The starting design is an antibody Fv of 238 residues, and it has no settled position on its target, a cytochrome c oxidase assembly factor Coa1 family protein from Empedobacter stercoris. All structures and binding outcomes here are computed rather than measured.

Target sequence: MNRLTSNSDVMKHAMNIINHNPEIRQKLGTDIETDGMYIGNISISNNKGEANITVPIKGTKGTGSAIIVGKKEFDKWIYEKIAVQIDETGEVIQIEKVKE

Starting design: VH: EVQLVESGAEVKKPGASVKVSCKASGYTFTSYAIHWVRQAPGQRLEWMGWIAARTGETKYSQKFQDRVTITRDTSASTAYMELSSLRSEDTAIYYCARQIKPQKRPPFTLRRRALAYWGQGTLVTVSS VL: QSALTQPASVSGSPGQSITISCTGTSSDVDLFVSVSWFQQHPGKAPKLMLYDVDVRPSGVSSRFSGSKSGNTASLTISGLQAEDEADYYCSSTDENDPPVFGGGTKLTVL

In silico complex, binder last:
Amino acid sequence: MNRLTSNSDVMKHAMNIINHNPEIRQKLGTDIETDGMYIGNISISNNKGEANITVPIKGTKGTGSAIIVGKKEFDKWIYEKIAVQIDETGEVIQIEKVKE
Amino acid sequence: EVQLVESGAEVKKPGASVKVSCKASGYTFTSYAIHWVRQAPGQRLEWMGWIAARTGETKYSQKFQDRVTITRDTSASTAYMELSSLRSEDTAIYYCARQIKPQKRPPFTLRRRALAYWGQGTLVTVSS
Amino acid sequence: QSALTQPASVSGSPGQSITISCTGTSSDVDLFVSVSWFQQHPGKAPKLMLYDVDVRPSGVSSRFSGSKSGNTASLTISGLQAEDEADYYCSSTDENDPPVFGGGTKLTVL
């Protein structure tokens, strides 16, 4: 499966946001990194793209999954959802949402 | 195999408290929250709260938050639910439960973890 | 607050298929809500039969299947057997809301 530079940008942006979120840091700790291959789809065609992926993540205090849903328009990613689900509790922490 | 074994039945008077235990085995206790769910006679199942076994963090149903305390002892792999100021309508079977092991497969954006493992239930009877 | 509505009872004969419905009143049942089904025999703890609408846990017979259309989830039991006689509960959650259980459906096998 070929991955473009935009795929790396999506993951990099999401992991940066996750590592700076205080609530996620309280649950998973620090140094949160991906813990396996993502599942789902990232598609990019010209200046448009879609992402709907889940990737396992781990930190110093626990594990979970990052959920990333978004669209790319004119080289910018617009996120409908960036969320983390905590493995132990099933709790979902929303970081980015289109509306409240 | 995952097992949750609860303490025995209790008979209580109104105004008393009850503490039900739930001993877990067959998995790493600190990897999963323990949930508490009750069922009054002829009624639907009613979620009361959970405890994160690793940290001791709790979340309670708004209905019970003023009267329920959920704790755990990690060295004993045991969770506890205490319900205070008992009333006759608290007569119910009290279950502990644990979620199914996570699966990370499409299609999904968010998935709820179903309660797959249940204790045998503890009957608490509140009568004068 | 979400409410889940189930028929109070359904019945069927051995070998038949039956369907139990679970209808939500929440407007957003689609993206972030999963539906689970529990079987409960008298005096026993609930047993998870299906989760995430149509996923069977290990050890659950393939006679049990699930589906969802709009705001209604369905449990279908094919090839009814006497041991299927029990109460059946649906359960659903919205994002971070506590789980909600349906009122239950008593299945009688005639």

Residues are numbered sequentially along each chain, and the binder's are marked VH or VL. Each step mutates the template, meaning the best design so far.

Do arginine in place of VH Gln99 (CDR-H3) and serine in place of VL Glu95 (CDR-L3) make the binder less effective?

Prediction: No, about equally effective. The antibody still finds no definite position, and the template stays.

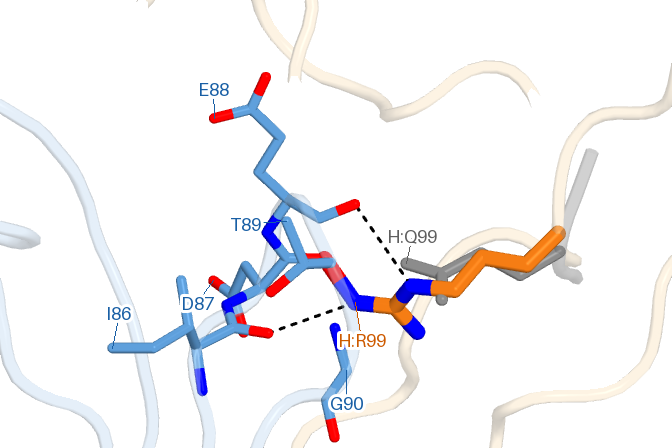
Arginine (orange) in place of VH Gln99 (gray), with target residues Ile86 to Gly90 in blue. Each close-up shows one of several predicted models, with close polar atoms joined by dashes; a bond that most other predictions lack is treated as absent in the text.

How does binding change with tryptophan in place of VH Arg54 (CDR-H2), leucine in place of VH Thr109 (CDR-H3) and tyrosine in place of VL Asn96 (CDR-L3)?

Prediction: It erodes. The added hydrophobic bulk yields no reliable pose, so no contacts explain the loss.

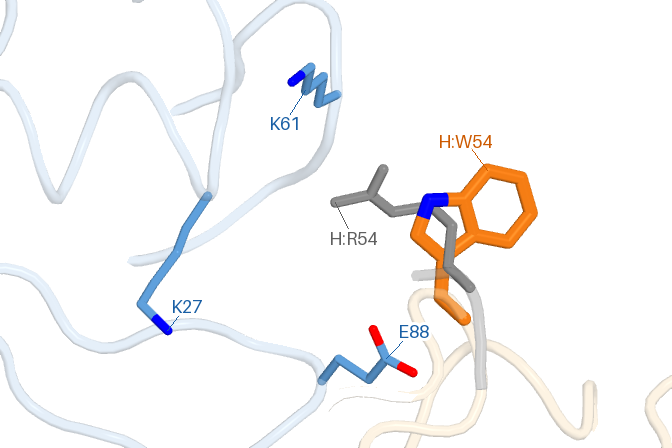
Tryptophan in place of VH Arg54, with target Lys27, Lys61 and Glu88.

With leucine in place of VH Ala52 (CDR-H2), phenylalanine in place of VH Leu110 (CDR-H3) and asparagine in place of VL Phe32 (CDR-L1), is the binder stronger or weaker?

Prediction: Weaker. Its placement remains too uncertain to say why.

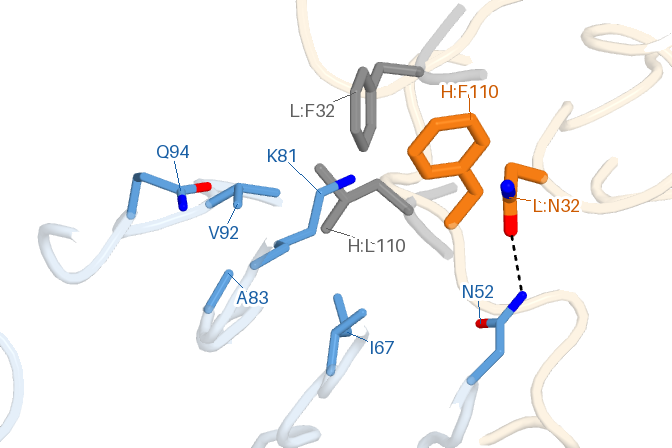
Phenylalanine at VH 110 and asparagine at VL 32, with target Ile67, Lys81 and Val92.

Do three CDR-H3 mutations, arginine in place of VH Gln99, lysine in place of VH Thr109 and glycine in place of VH Arg111, compromise recognition?

Prediction: Yes, recognition suffers, again without a trustworthy interface to inspect.

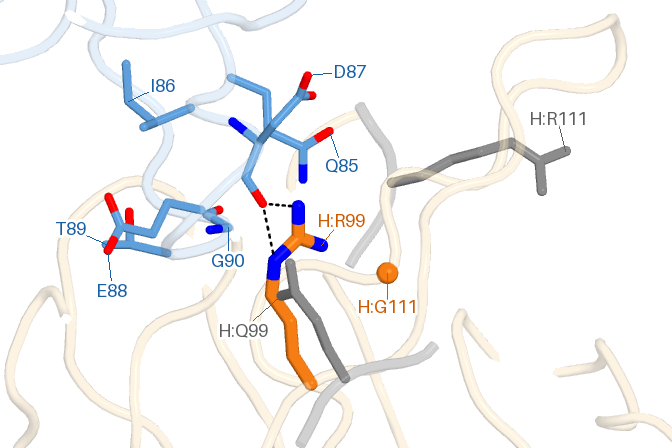
Arginine at VH 99 and glycine at VH 111, with target Gln85 to Gly90.

Do histidine in place of VH Lys104 (CDR-H3), serine in place of VH Arg111 and tyrosine in place of VL Phe32 make the binder less effective?

Prediction: No, about as effective. A pose does emerge, with VH His104 resting against target Thr54 and Ser65 and hydrogen bonding to the latter. The other two residues make no lasting contact, and the template is unchanged.

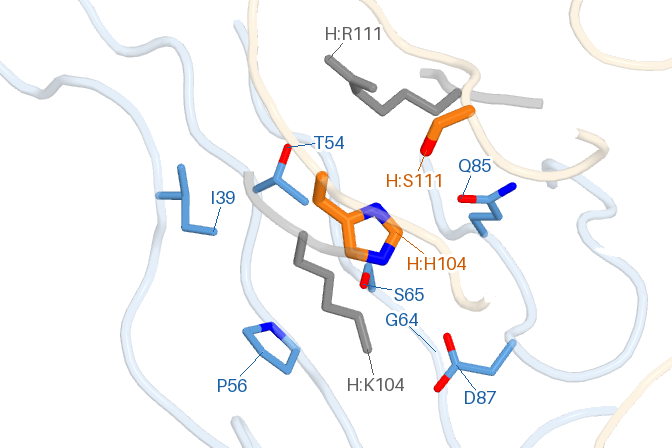
Histidine at VH 104 and serine at VH 111, with target Thr54, Ser65 and Gln85.

What do isoleucine in place of VH Thr109 and lysine in place of VH Arg112, both in CDR-H3, do to binding?

Prediction: They leave it much as it is. No clear pose forms, and neither mutation is kept.

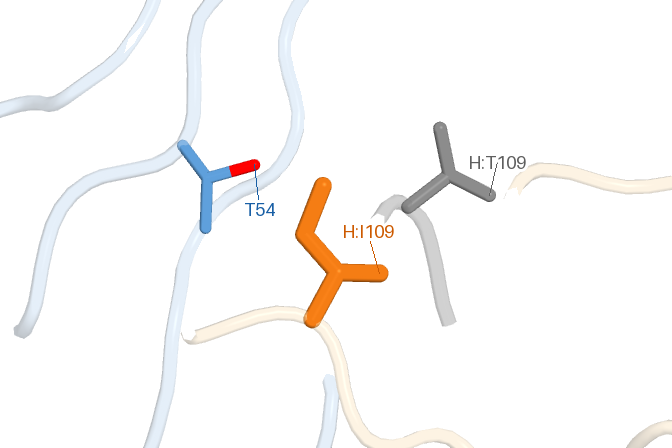
Isoleucine in place of VH Thr109, with target Thr54 and the old binder laid onto the new pose.

Is the binder stronger or weaker with glycine in place of VH Phe108 (CDR-H3), glutamate in place of VL Asp30 (CDR-L1) and serine in place of VL Thr93 (CDR-L3)?

Prediction: Far stronger, and all three mutations enter the template. The antibody now docks, and the backbone of VH Gly108 hydrogen bonds to Thr54 on a target strand. Neither new VL residue holds a steady contact. Losing the phenyl ring may let the loop lie closer to the strand, though this step does not isolate the glycine.

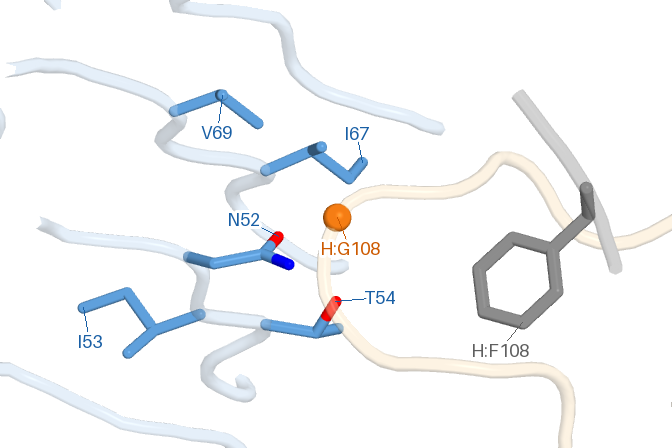
Glycine in place of VH Phe108, with target Asn52, Thr54 and Ile67 and the old binder laid onto the new pose.

In this template, VH Gln99 grazes target Thr89, VH Lys104 has no regular partner, and VL Glu95 leans on target Val92. Do arginines in place of VH Gln99 and Lys104, with serine in place of VL Glu95, compromise recognition?

Prediction: Yes, it is compromised. VH Arg99 hydrogen bonds to the backbone of target Thr89, VH Arg104 brushes target Ile39, and VL Ser95 still meets target Val92. These contacts do not explain the decline.

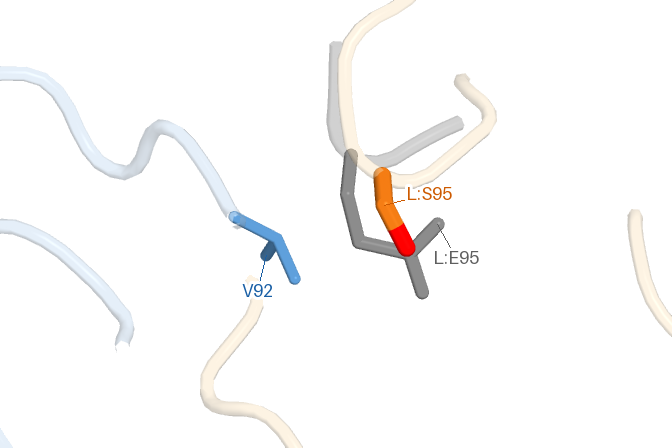
Serine in place of VL Glu95, with target Val92.

In CDR-H1, VH Thr30 skims Glu88 in a target loop, while VH Ala33 pairs backbone to backbone with that glutamate and sits against target Thr89. The backbone of VH Arg111 hydrogen bonds to target Gln85. How do arginine in place of VH Thr30 and asparagines in place of VH Ala33 and Arg111 change binding?

Prediction: They erode it severely, and the pose becomes uncertain. One possibility is that the close backbone pairing leaves little room beyond alanine's methyl group.

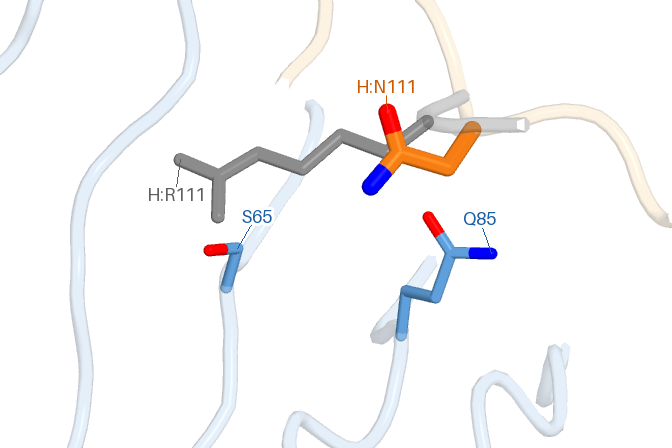
Asparagine in place of VH Arg111, with target Ser65 and Gln85.

VH Glu57 (CDR-H2) forms a salt bridge with Lys27 on a target helix, but also lies near the like-charged target Glu91. With methionine in its place, serine in place of VH Ala33 and lysine in place of VH Arg111, is the binder stronger or weaker?

Prediction: Much weaker, with no dependable pose. Methionine cannot keep the salt bridge, and VH 33 again becomes larger and more polar. Either could contribute, as could the lysine.

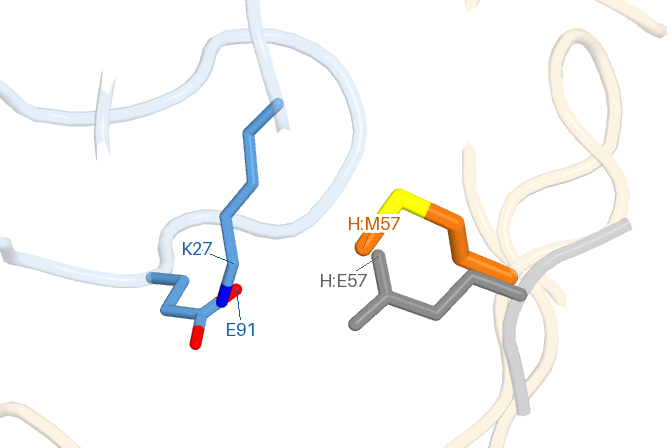
Methionine in place of VH Glu57, with target Lys27 and Glu91.

VH Ser31 (CDR-H1) lightly touches target Asp87 and Glu88, VH Gly108 bonds to target Thr54, and VL Asn96 rests on target Val92 and hydrogen bonds to its backbone. Do tyrosine in place of VH Ser31, serine in place of VH Gly108 and aspartate in place of VL Asn96 compromise recognition?

Prediction: Yes, badly, and the docking loses definition. The loop may need glycine's small size or flexibility, and an aspartate may be unwelcome along this acidic stretch of target.

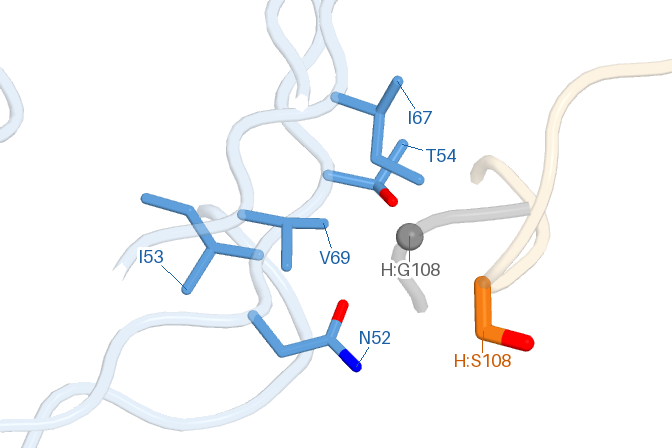
Serine in place of VH Gly108, with target Asn52, Ile53 and Thr54.

VH Ala52 only just reaches target Glu88 and Thr89, and VH Arg111 holds target Gln85 through its own backbone. Do arginine in place of VH Ala52 and threonine in place of VH Arg111 make the binder less effective?

Prediction: No, far more effective, and both join the template. VH Arg52 lies against target Glu88 and Thr89, forms a salt bridge with that glutamate, and hydrogen bonds to the backbones of target Lys27 and Lys61. VH Thr111 keeps the backbone bond to target Gln85 and adds a side-chain bond. Nearby, VH Gln99 gains a bond to the backbone of target Thr89, while VH Ala33 stops packing there. Arginine's reach and charge, and threonine's short hydroxyl-bearing side chain, may both help.

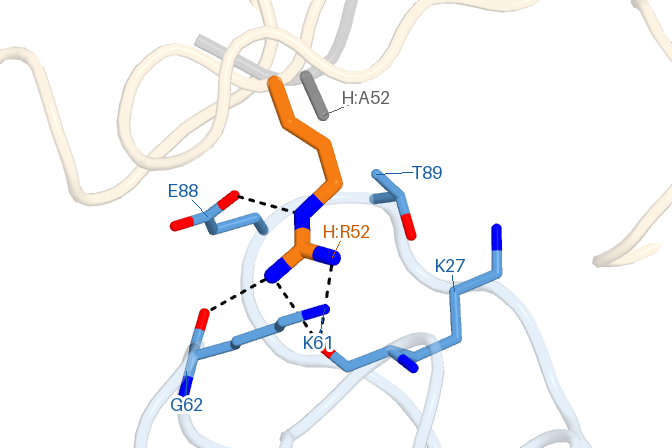
Arginine in place of VH Ala52, with target Lys27, Lys61, Glu88 and Thr89.

VH Leu110 nestles among target Ile67, Gln85 and Val92, while VH Arg113 hydrogen bonds to the backbone of target Asp87 and covers target Gly90. What happens to binding with proline in place of VH Leu110 and glycine in place of VH Arg113?

Prediction: It erodes sharply. Proline keeps target Ile67 and Val92 but loses Gln85, glycine holds no contact, and VH Gln99 loses its bond. Stripping away the arginine and altering the loop's flexibility are both plausible causes.

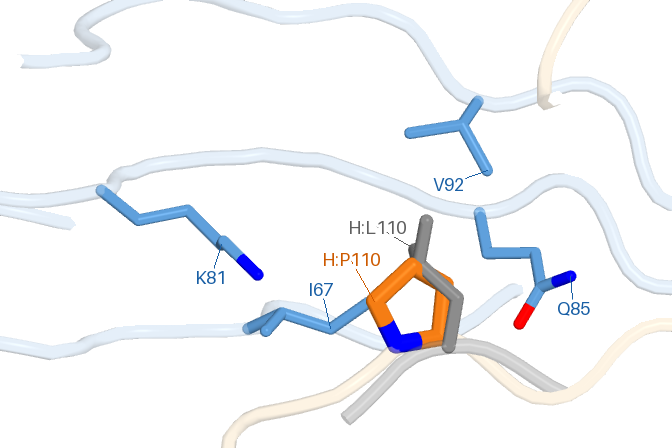
Proline in place of VH Leu110, with target Ile67, Gln85 and Val92.

Is the binder stronger or weaker with valine in place of VH Gly108 and lysine in place of VH Arg113, the partners of target Thr54 and Asp87?

Prediction: Far weaker. Both hydrogen bonds vanish, leaving valine brushing target Asn52 and lysine skimming target Thr89 to Glu91. VH Thr111 loses its side-chain bond, VL Asn96 loses its packing, and VH Gln99 switches to target Asp87. Added packing by VH Ala33 and Arg54 apparently cannot make up for a disturbed CDR-H3.

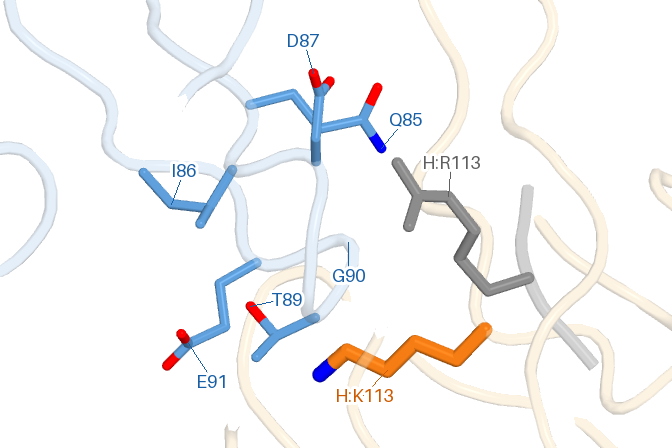
Lysine in place of VH Arg113, with target Asp87, Thr89, Gly90 and Glu91.

VH Thr109 grazes target Thr54 and Ile67, and VL Glu95 rests on target Val92. Do glutamate in place of VH Thr109 and arginine in place of VL Glu95 compromise recognition?

Prediction: No, it is essentially unaffected, and the template stays. Both new residues keep the old contacts, although VL Asn96 no longer packs against target Val92. Charge seems to matter little at these two positions, unless the effects cancel.

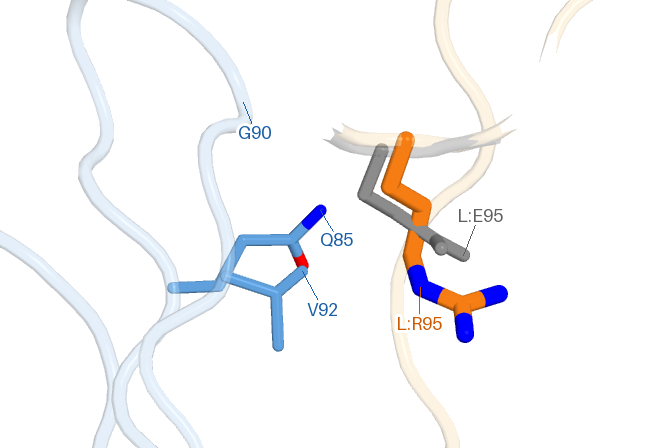
Arginine in place of VL Glu95, with target Gln85, Gly90 and Val92.

VH Ser31 borders target Asp87 and Glu88, VH Arg52 links target Glu88, Lys27 and Lys61, and VH Gln99 bonds to target Thr89. How do aspartate in place of VH Ser31, threonine in place of VH Arg52 and arginine in place of VH Gln99 change binding?

Prediction: They weaken it greatly. Threonine still touches target Glu88, but the salt bridge and backbone bonds are gone. VH Arg99 bonds to the backbone of target Asp87, and VH Asp31 sits beside the acidic pair. The lost arginine network is a likely cause, perhaps compounded by charge repulsion.

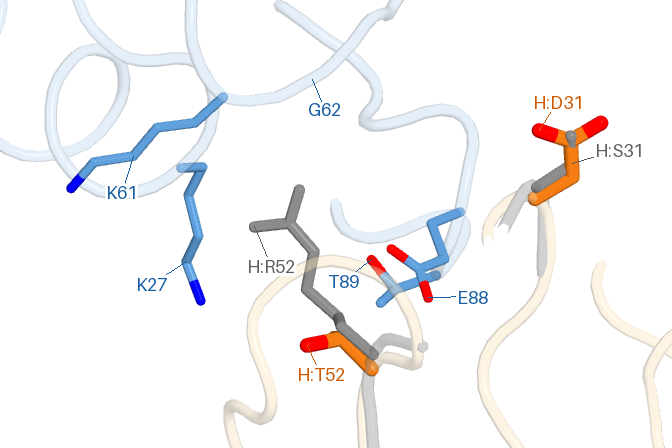
Threonine at VH 52 and aspartate at VH 31, with target Lys27, Lys61 and Glu88.

VH Thr55 (CDR-H2) makes glancing contact with target Lys61, and VH Ser31 and Thr109 are similarly peripheral. With tyrosines in place of VH Ser31 and Thr55 and histidine in place of VH Thr109, is the binder stronger or weaker?

Prediction: Much weaker, even though VH Tyr55 packs against target Lys61 and hydrogen bonds to its backbone. The other two residues remain marginal, so the contacts offer no clear explanation.

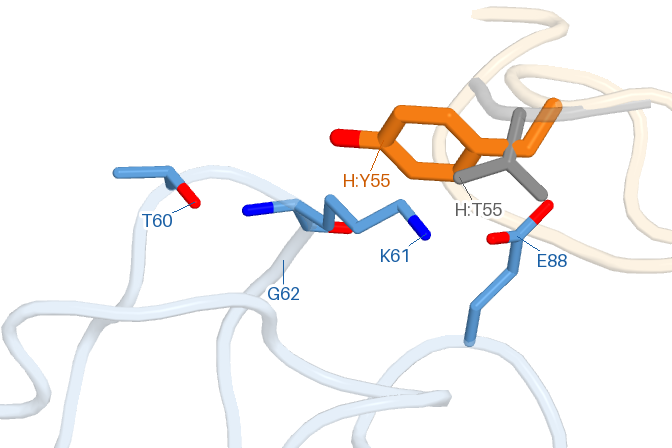
Tyrosine in place of VH Thr55, with target Thr60, Lys61 and Gly62.

The best design overall carries VH Arg52, Gly108 and Thr111 with VL Glu30 and Ser93. It is predicted to bind far better than the start, through a confidently modelled interface.

Final design: VH: EVQLVESGAEVKKPGASVKVSCKASGYTFTSYAIHWVRQAPGQRLEWMGWIRARTGETKYSQKFQDRVTITRDTSASTAYMELSSLRSEDTAIYYCARQIKPQKRPPGTLTRRALAYWGQGTLVTVSS VL: QSALTQPASVSGSPGQSITISCTGTSSDVELFVSVSWFQQHPGKAPKLMLYDVDVRPSGVSSRFSGSKSGNTASLTISGLQAEDEADYYCSSSDENDPPVFGGGTKLTVL

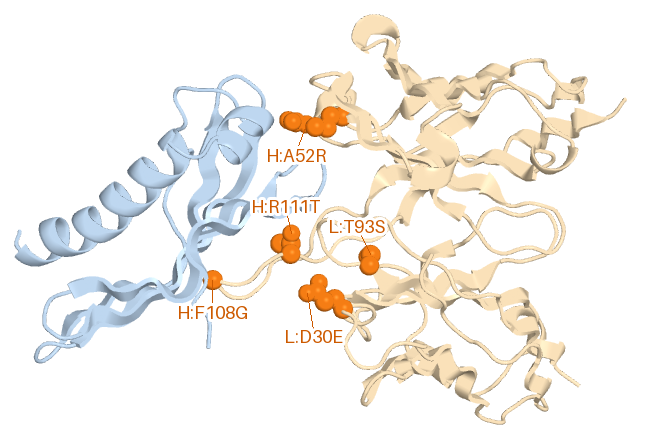
The whole final complex, with the target pale blue, the binder pale orange and side chains that differ from the start as orange spheres.

The predictions favor a binder that grips the target from Gln85 to Val92, often by its backbone. Arginine suits VH 52, where it pairs with target Glu88, and VH 113, where it reaches the backbone of target Asp87. Neutral polar side chains, VH Thr111, VH Gln99 and VL Asn96, add hydrogen bonds, and VH Glu57 complements target Lys27. Small residues, VH Ala33 and Gly108, are favored where the binder's own backbone meets the target. Hydrophobic packing comes from VH Leu110 on target Ile67 and Val92, VH Pro107 on target Ile39 and Ile53, and VH Trp50 over target Thr89 and Glu91.

The predictions argue against enlarging VH 33 or 108, replacing either of those arginines, removing the charge at VH 57, or adding several aromatic rings around the rim. Because every step combines mutations, these cautions are inferences and cannot be pinned on any single residue.